# Mutating a nanobody against an ASCH protein

The target is an ASC-1-like (ASCH) protein from Actinomycetes: MNLYRRYFDLVAAGRKTVEVRVQYPSLRDLAAGRYLRFACGQDECLVRVVRVARYTSFEEMLDAEGPARVDPDASREEQLSSIRGIYGPEKEALGVLAIEIERVAA

The starting binder is a nanobody: QVQLQESGGGLVQPGGSLRLSCAASGDIDSLFIMGWYRQSPGKQRELVATIIRDGIAIHVYSVKGRFTISRENAKNAWYLQMNSLKPEDTGVYYCHAQDYSRRESWGQGTQVTVSS

Modelled complex:
Amino acid sequence: MNLYRRYFDLVAAGRKTVEVRVQYPSLRDLAAGRYLRFACGQDECLVRVVRVARYTSFEEMLDAEGPARVDPDASREEQLSSIRGIYGPEKEALGVLAIEIERVAA
Amino acid sequence: QVQLQESGGGLVQPGGSLRLSCAASGDIDSLFIMGWYRQSPGKQRELVATIIRDGIAIHVYSVKGRFTISRENAKNAWYLQMNSLKPEDTGVYYCHAQDYSRRESWGQGTQVTVSS
Repeated sequence: MNLYRRYFDLVAAGRKTVEVRVQYPSLRDLAAGRYLRFACGQDECLVRVVRVARYTSFEEMLDAEGPARVDPDASREEQLSSIRGIYGPEKEALGVLAIEIERVAA
Repeated sequence: QVQLQESGGGLVQPGGSLRLSCAASGDIDSLFIMGWYRQSPGKQRELVATIIRDGIAIHVYSVKGRFTISRENAKNAWYLQMNSLKPEDTGVYYCHAQDYSRRESWGQGTQVTVSS
């Protein structure tokens, strides 16, 4: 899965423990115990899925998961605006996934 | 493909100000996230500030209130206004951009030195 540099660096440092996606059909079967490879440019890191939670909106998701787990360097409002900038309103209507992750040691 | 060029670095006394500029050329309409990173001697490159296409800016805590990222409406340049500079702000500052496909581009870096 490709990440924007900001989020990739936070995952790679172990500071971001929740990844946010919309409920695309391709993510329907994502579950705890799966491995994901995140990429940005030439950099990659491997994570294991610990938990998958579903929400109806990004606001509900941030309030339930805690903004610091998604992005420790941004306020809730900064995160909400950024996430909505990435997906737009039509994608939010698909529903939201919160994917709890842990780094796999190299 | 997007090419990035920084300018505005230099030597400044503590408490001083600098304004860094990043000029973008190429497929600039595809850009979504733009930002500034810095690398101090012996340290890893770190985020300073980002701005998304809709104008939301995020500044890391150590520079909040002192640095401001901004973008022109024409979308081909963004800036880092650095006020109240401290010796710990010394480093090479890189502009950075990613398009909607998350392909990233880096500038060459510009040196900022804060010393009395």

The site joins two parts of the target: Asn2 to Tyr7, including the positively charged Arg5 and Arg6, and a loop and helix running from Pro72 to Ile86. All mutations are in the nanobody, numbered sequentially rather than by an antibody scheme. Every structure and binding effect here is computed, not measured.

## Isoleucine 56 to histidine, glutamate 104 to tyrosine

Would this variant be a stronger or a weaker candidate for binding? Weaker, the prediction suggests. Originally, Ile56 in CDR2 rests against target Ser81, and Glu104 in CDR3 forms a salt bridge with target Arg5. The variant cannot be placed reliably. Losing the charge pair may matter, but either mutation could be responsible.

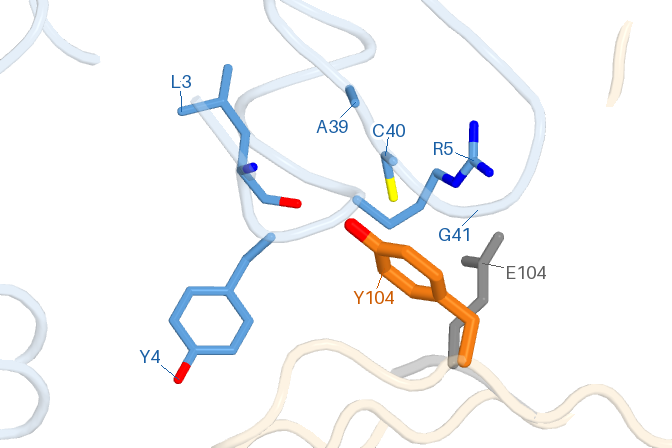
Glutamate 104 to tyrosine, overlaid on the earlier pose near target Arg5 and Gly41, with the old side chain gray, the new orange and target residues blue. Each close-up shows one of several predicted models, with close polar atoms joined by dashes; the text goes by what most predictions agree on, which may be fewer bonds.

## Histidine 96 to tryptophan

Should this mutation be avoided? Yes, predicted binding drops. His96 in CDR3 lies against target Arg5, and with tryptophan no dependable pose emerges. The larger ring may crowd the arginine.

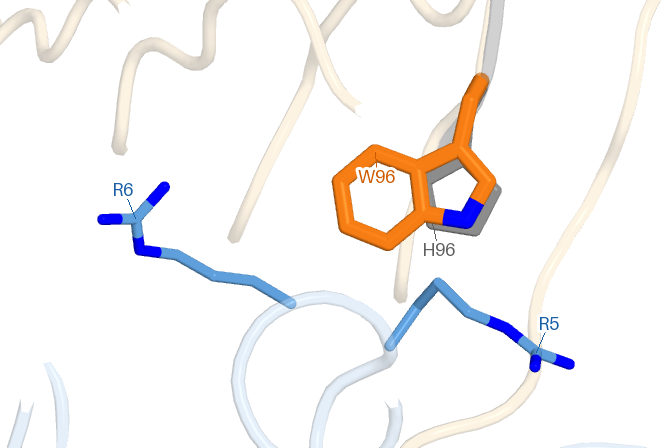
Histidine 96 to tryptophan, overlaid on the earlier pose near target Arg5 and Arg6.

## Glutamine 98 to glutamate

Would the Glu98 variant outcompete the working design? Yes, by a wide predicted margin, and it takes over. Both versions of this CDR3 residue touch target Tyr4 and Arg5 and hydrogen-bond to the Arg5 backbone. The contacts do not explain the gain, though a negative charge near that arginine may help here.

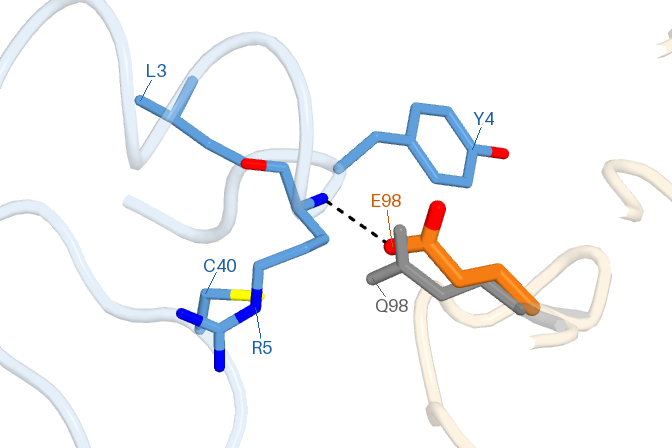
Glutamine 98 to glutamate beside target Tyr4 and Arg5.

## Isoleucine 52 to serine

Is the Ser52 variant a stronger or a weaker candidate? Neither; it is predicted to be about equivalent. Ile52 in CDR2 touches target Ser82, while the shorter serine makes no lasting contact. That touch seems dispensable, and the working design keeps isoleucine.

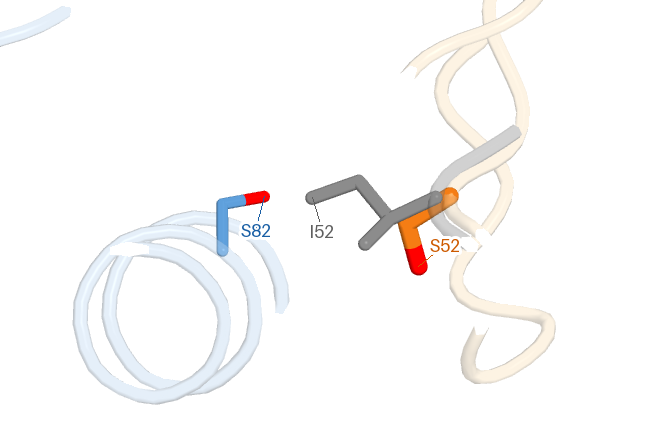
Isoleucine 52 to serine near target Ser82.

## Phenylalanine 32 to isoleucine, glutamate 98 to phenylalanine

Should this pair be avoided? Yes, predicted binding falls sharply. Phe32 in CDR1 nestles against target Tyr4, Gly85 and Ile86, and the variant has no trustworthy pose. It gives up both that ring and the side chain that hydrogen-bonds to target Arg5's backbone; either loss could hurt.

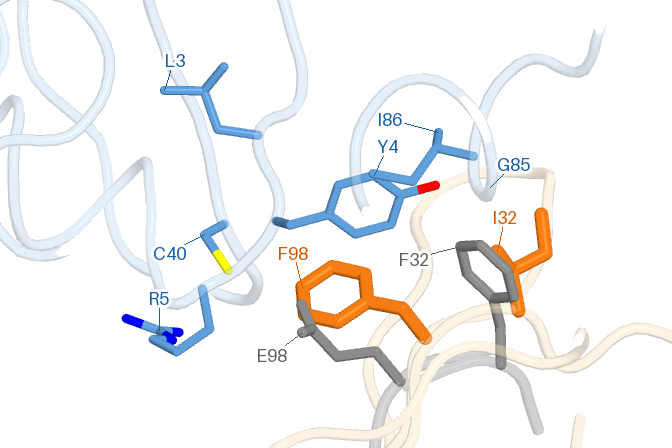
Phenylalanine 32 to isoleucine and glutamate 98 to phenylalanine, with target Tyr4, Arg5, Gly85 and Ile86.

## Phenylalanine 32 to tyrosine, glutamate 98 to glutamine

Would this variant outcompete the working design? No, it is expected to lose badly, and its placement is uncertain. Tyrosine adds a hydroxyl that may suit the surface around target Ile86 poorly. But glutamine also undoes the earlier gain, so we cannot single out tyrosine.

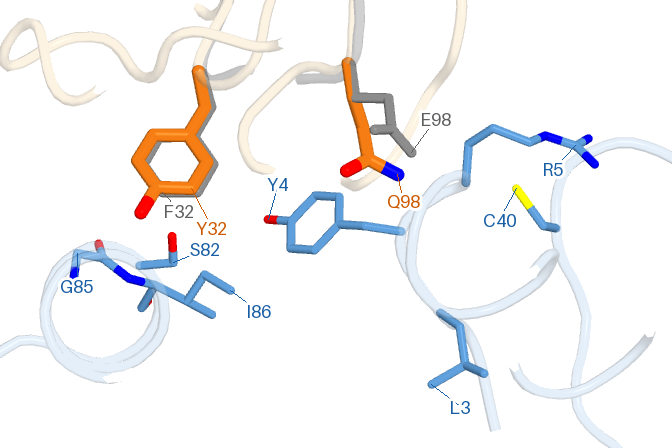
Phenylalanine 32 to tyrosine and glutamate 98 to glutamine, overlaid on the earlier pose near target Tyr4, Arg5 and Ile86.

## Isoleucine 33 to methionine, isoleucine 58 to threonine

Do these mutations make a stronger or a weaker candidate? Stronger, by prediction, and both enter the working design. Met33 in CDR1 keeps isoleucine's contact with target Tyr4. The smaller, polar Thr58 in CDR2 still touches target Arg6 and adds Ala74.

In the framework, Tyr37 gains a hydrogen bond to target Arg6's backbone, and Val60 and Tyr61 reach target Asp73. Binder Ile52 leaves target Ser82, and binder Arg102 no longer sits near the like-charged target Arg21. The pair may let the nanobody settle more snugly.

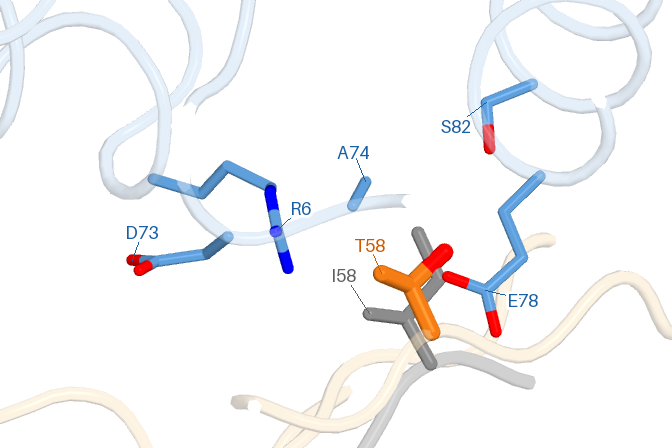
Isoleucine 58 to threonine among target Arg6, Ala74 and Glu78.

## Isoleucine 52 to leucine

Should leucine be avoided here? Not necessarily; its predicted effect is neutral. Ile52 now touches target Gly85, as does the equally sized leucine. Binder Thr58 gains a hydrogen bond to target Ser82 while binder Phe32 loses target Gly85, perhaps an even trade. Isoleucine stays.

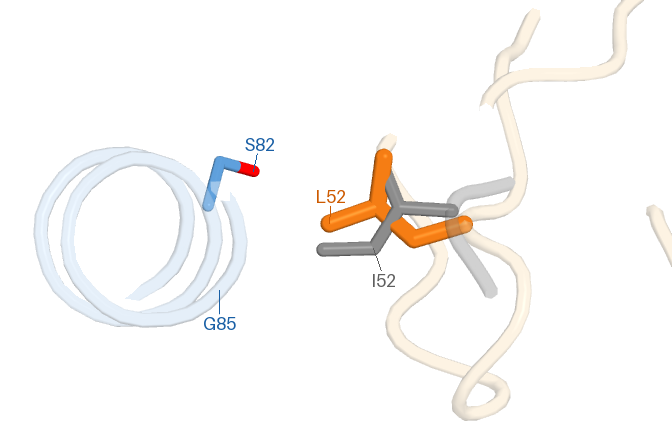
Isoleucine 52 to leucine near target Ser82 and Gly85.

## Alanine 57 to leucine

Would the Leu57 variant outcompete the working design? No, it would be expected to lose. Ala57 in CDR2 only grazes target Glu78, whereas leucine leans on target Ser82. Binder Met33 and Ile52 also gain contacts, with target Tyr7 and Ser82 respectively.

However, the framework loses Tyr37's hydrogen bond, Val60's contact with target Asp73 and Lys64's salt bridge to target Glu78. The added bulk may lever it away.

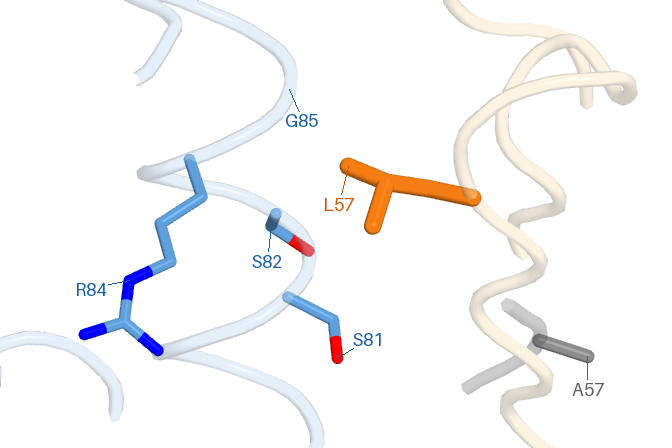
Alanine 57 to leucine near target Ser81 and Ser82, with the old binder overlaid on the new pose.

## Isoleucine 56 to lysine, arginine 102 to leucine

Is this variant a stronger or a weaker candidate? Far weaker, the prediction says, with no reliable pose. Arg102 in CDR3 lies along target Asn2, Leu3 and Tyr4 and hydrogen-bonds to the Asn2 backbone. Leucine lacks its reach and polarity, though lysine facing target Ser81 could also contribute.

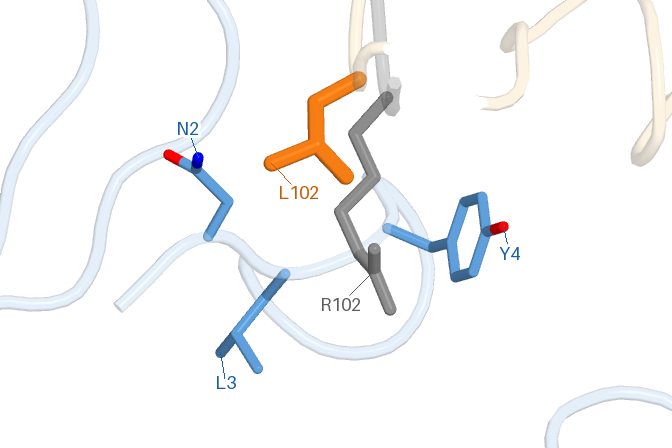
Arginine 102 to leucine, overlaid on the earlier pose beside target Asn2, Leu3 and Tyr4.

## Threonine 58 to serine, arginine 102 to lysine

Should these mutations be avoided? No, together they boost predicted binding and join the working design. Ser58 trades threonine's contacts with target Arg6 and Ala74 for a hydrogen bond to Arg6. Lys102 still lies along target Asn2 to Tyr4 but drops the backbone hydrogen bond, which therefore seems inessential. We cannot divide the credit.

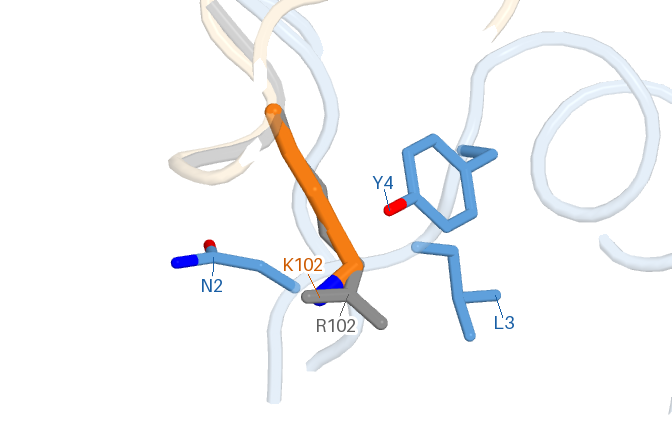
Arginine 102 to lysine beside target Asn2, Leu3 and Tyr4.

## Isoleucine 56 to tyrosine, serine 58 to alanine

Would this variant outcompete the working design? No, it is predicted to trail far behind. Tyr56 touches target Ser81 as isoleucine does. Ala58 touches target Glu78 but has no hydroxyl to bond with target Arg6. That is a plausible cause, although tyrosine's bulk may count too.

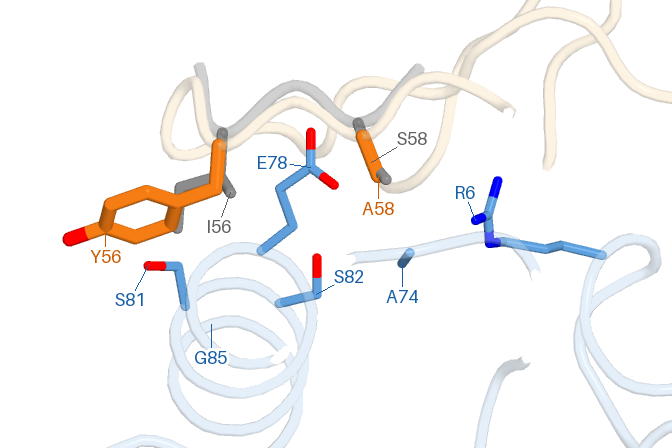
Isoleucine 56 to tyrosine and serine 58 to alanine, with target Arg6, Glu78 and Ser81.

## Isoleucine 56 to arginine, glutamate 98 to glutamine

Does this pair make a stronger or a weaker candidate? Stronger, as modelled, and it becomes the working design. Arg56 keeps the contact with target Ser81, hydrogen-bonds to its backbone and reaches target Gly85. Binder Ser58 gains a hydrogen bond to target Glu78.

Gln98 retains glutamate's contacts and adds a hydrogen bond to target Leu3's backbone, since its amide can donate as well as accept. Glutamate's earlier advantage may depend on context, or Arg56 may outweigh its loss.

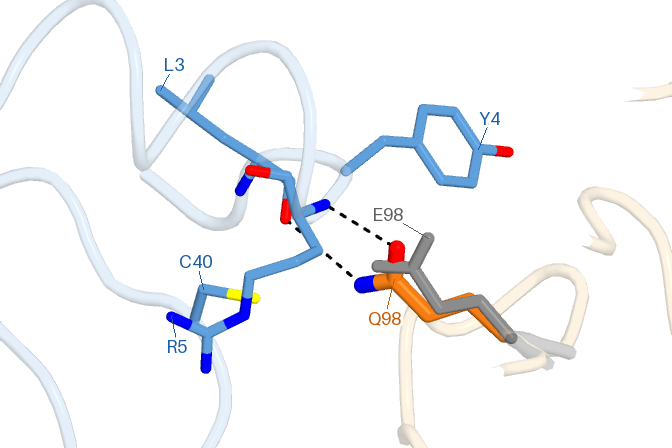
Glutamate 98 to glutamine beside target Leu3, Tyr4 and Arg5.

## Isoleucine 52 to serine, glutamate 104 to tyrosine

Should this combination be avoided? Yes, predicted binding drops steeply, and no convincing pose remains. In the working design, Ile52 touches target Gly85, while Glu104 pairs with target Arg5 and touches Gly41. Ser52 alone is neutral in an earlier design, so suspicion falls mainly on the lost salt bridge.

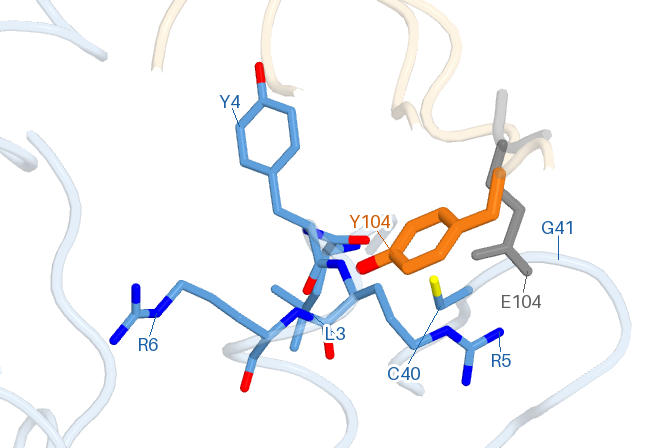
Glutamate 104 to tyrosine, overlaid on the earlier pose near target Arg5 and Gly41.

## Threonine 50 to glycine, serine 58 to lysine

Would this variant outcompete the working design? No, it is expected to lose heavily. Thr50 in CDR2 and Ser58 both hydrogen-bond to target Arg6, and neither replacement holds a steady contact. The pose shifts, parting binder Met33, Ile52 and Arg56 from contacts on the target helix. Lysine's charge may also repel Arg6.

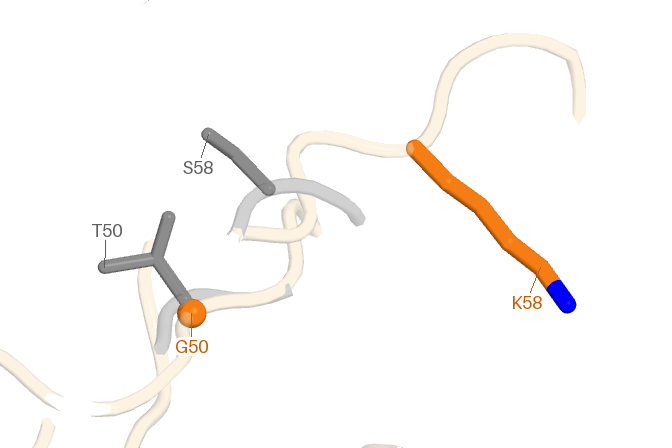
Threonine 50 to glycine and serine 58 to lysine, with the old binder overlaid on the new pose and no target residue near enough to draw.

## Arginine 56 to glycine, serine 58 to phenylalanine

Is this variant a stronger or a weaker candidate? Weaker, by prediction. Gly56 abandons target Ser81 and Gly85. Phe58 touches target Arg6, Ala74 and Glu78 but cannot make serine's hydrogen bonds. Binder Thr50 loses target Arg6, and binder Val60 loses target Asp73, perhaps because the ring intrudes.

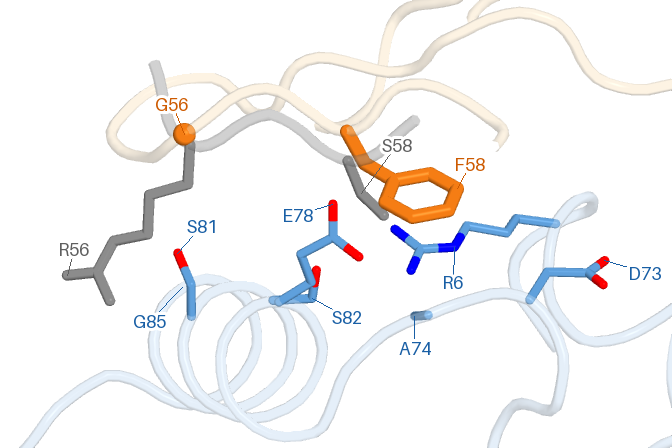
Arginine 56 to glycine and serine 58 to phenylalanine, with target Arg6, Glu78 and Ser81.

## What the target wants

The best design carries Met33, Arg56, Ser58 and Lys102, with Gln98 restored. Its modelled interface is confident, and it is predicted to bind far better than the start: QVQLQESGGGLVQPGGSLRLSCAASGDIDSLFMMGWYRQSPGKQRELVATIIRDGRASHVYSVKGRFTISRENAKNAWYLQMNSLKPEDTGVYYCHAQDYSKRESWGQGTQVTVSS

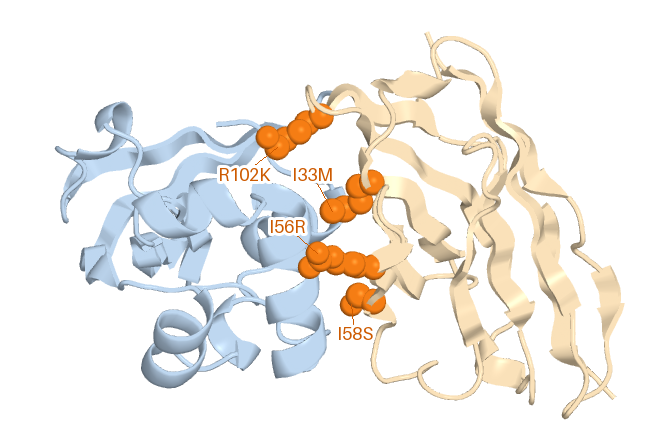
The final complex, with the target pale blue, the binder pale orange and side chains that differ from the start as orange spheres.

The predictions favor surrounding the target's two arginines. Arg5 is met by an acidic binder residue at 104, histidine at 96 and a hydrogen-bonding glutamine or glutamate at 98, backed by framework Tyr37 and Trp106. Arg6 is met by small hydroxyl side chains at binder positions 50 and 58.

Elsewhere, the favored binder has hydrophobic Phe32 and Met33 against target Tyr4 and Ile86, a long basic residue at 102, and arginine at 56 reaching target Ser81's backbone. Its framework Val60, Tyr61 and Lys64 engage the target from Asp73 to Glu78, while position 52 appears tolerant.

The predictions disfavor tryptophan at 96 and leucine at 57. They also caution against replacing Phe32, Glu104 or the hydroxyls at 50 and 58, though that evidence comes only from paired mutations.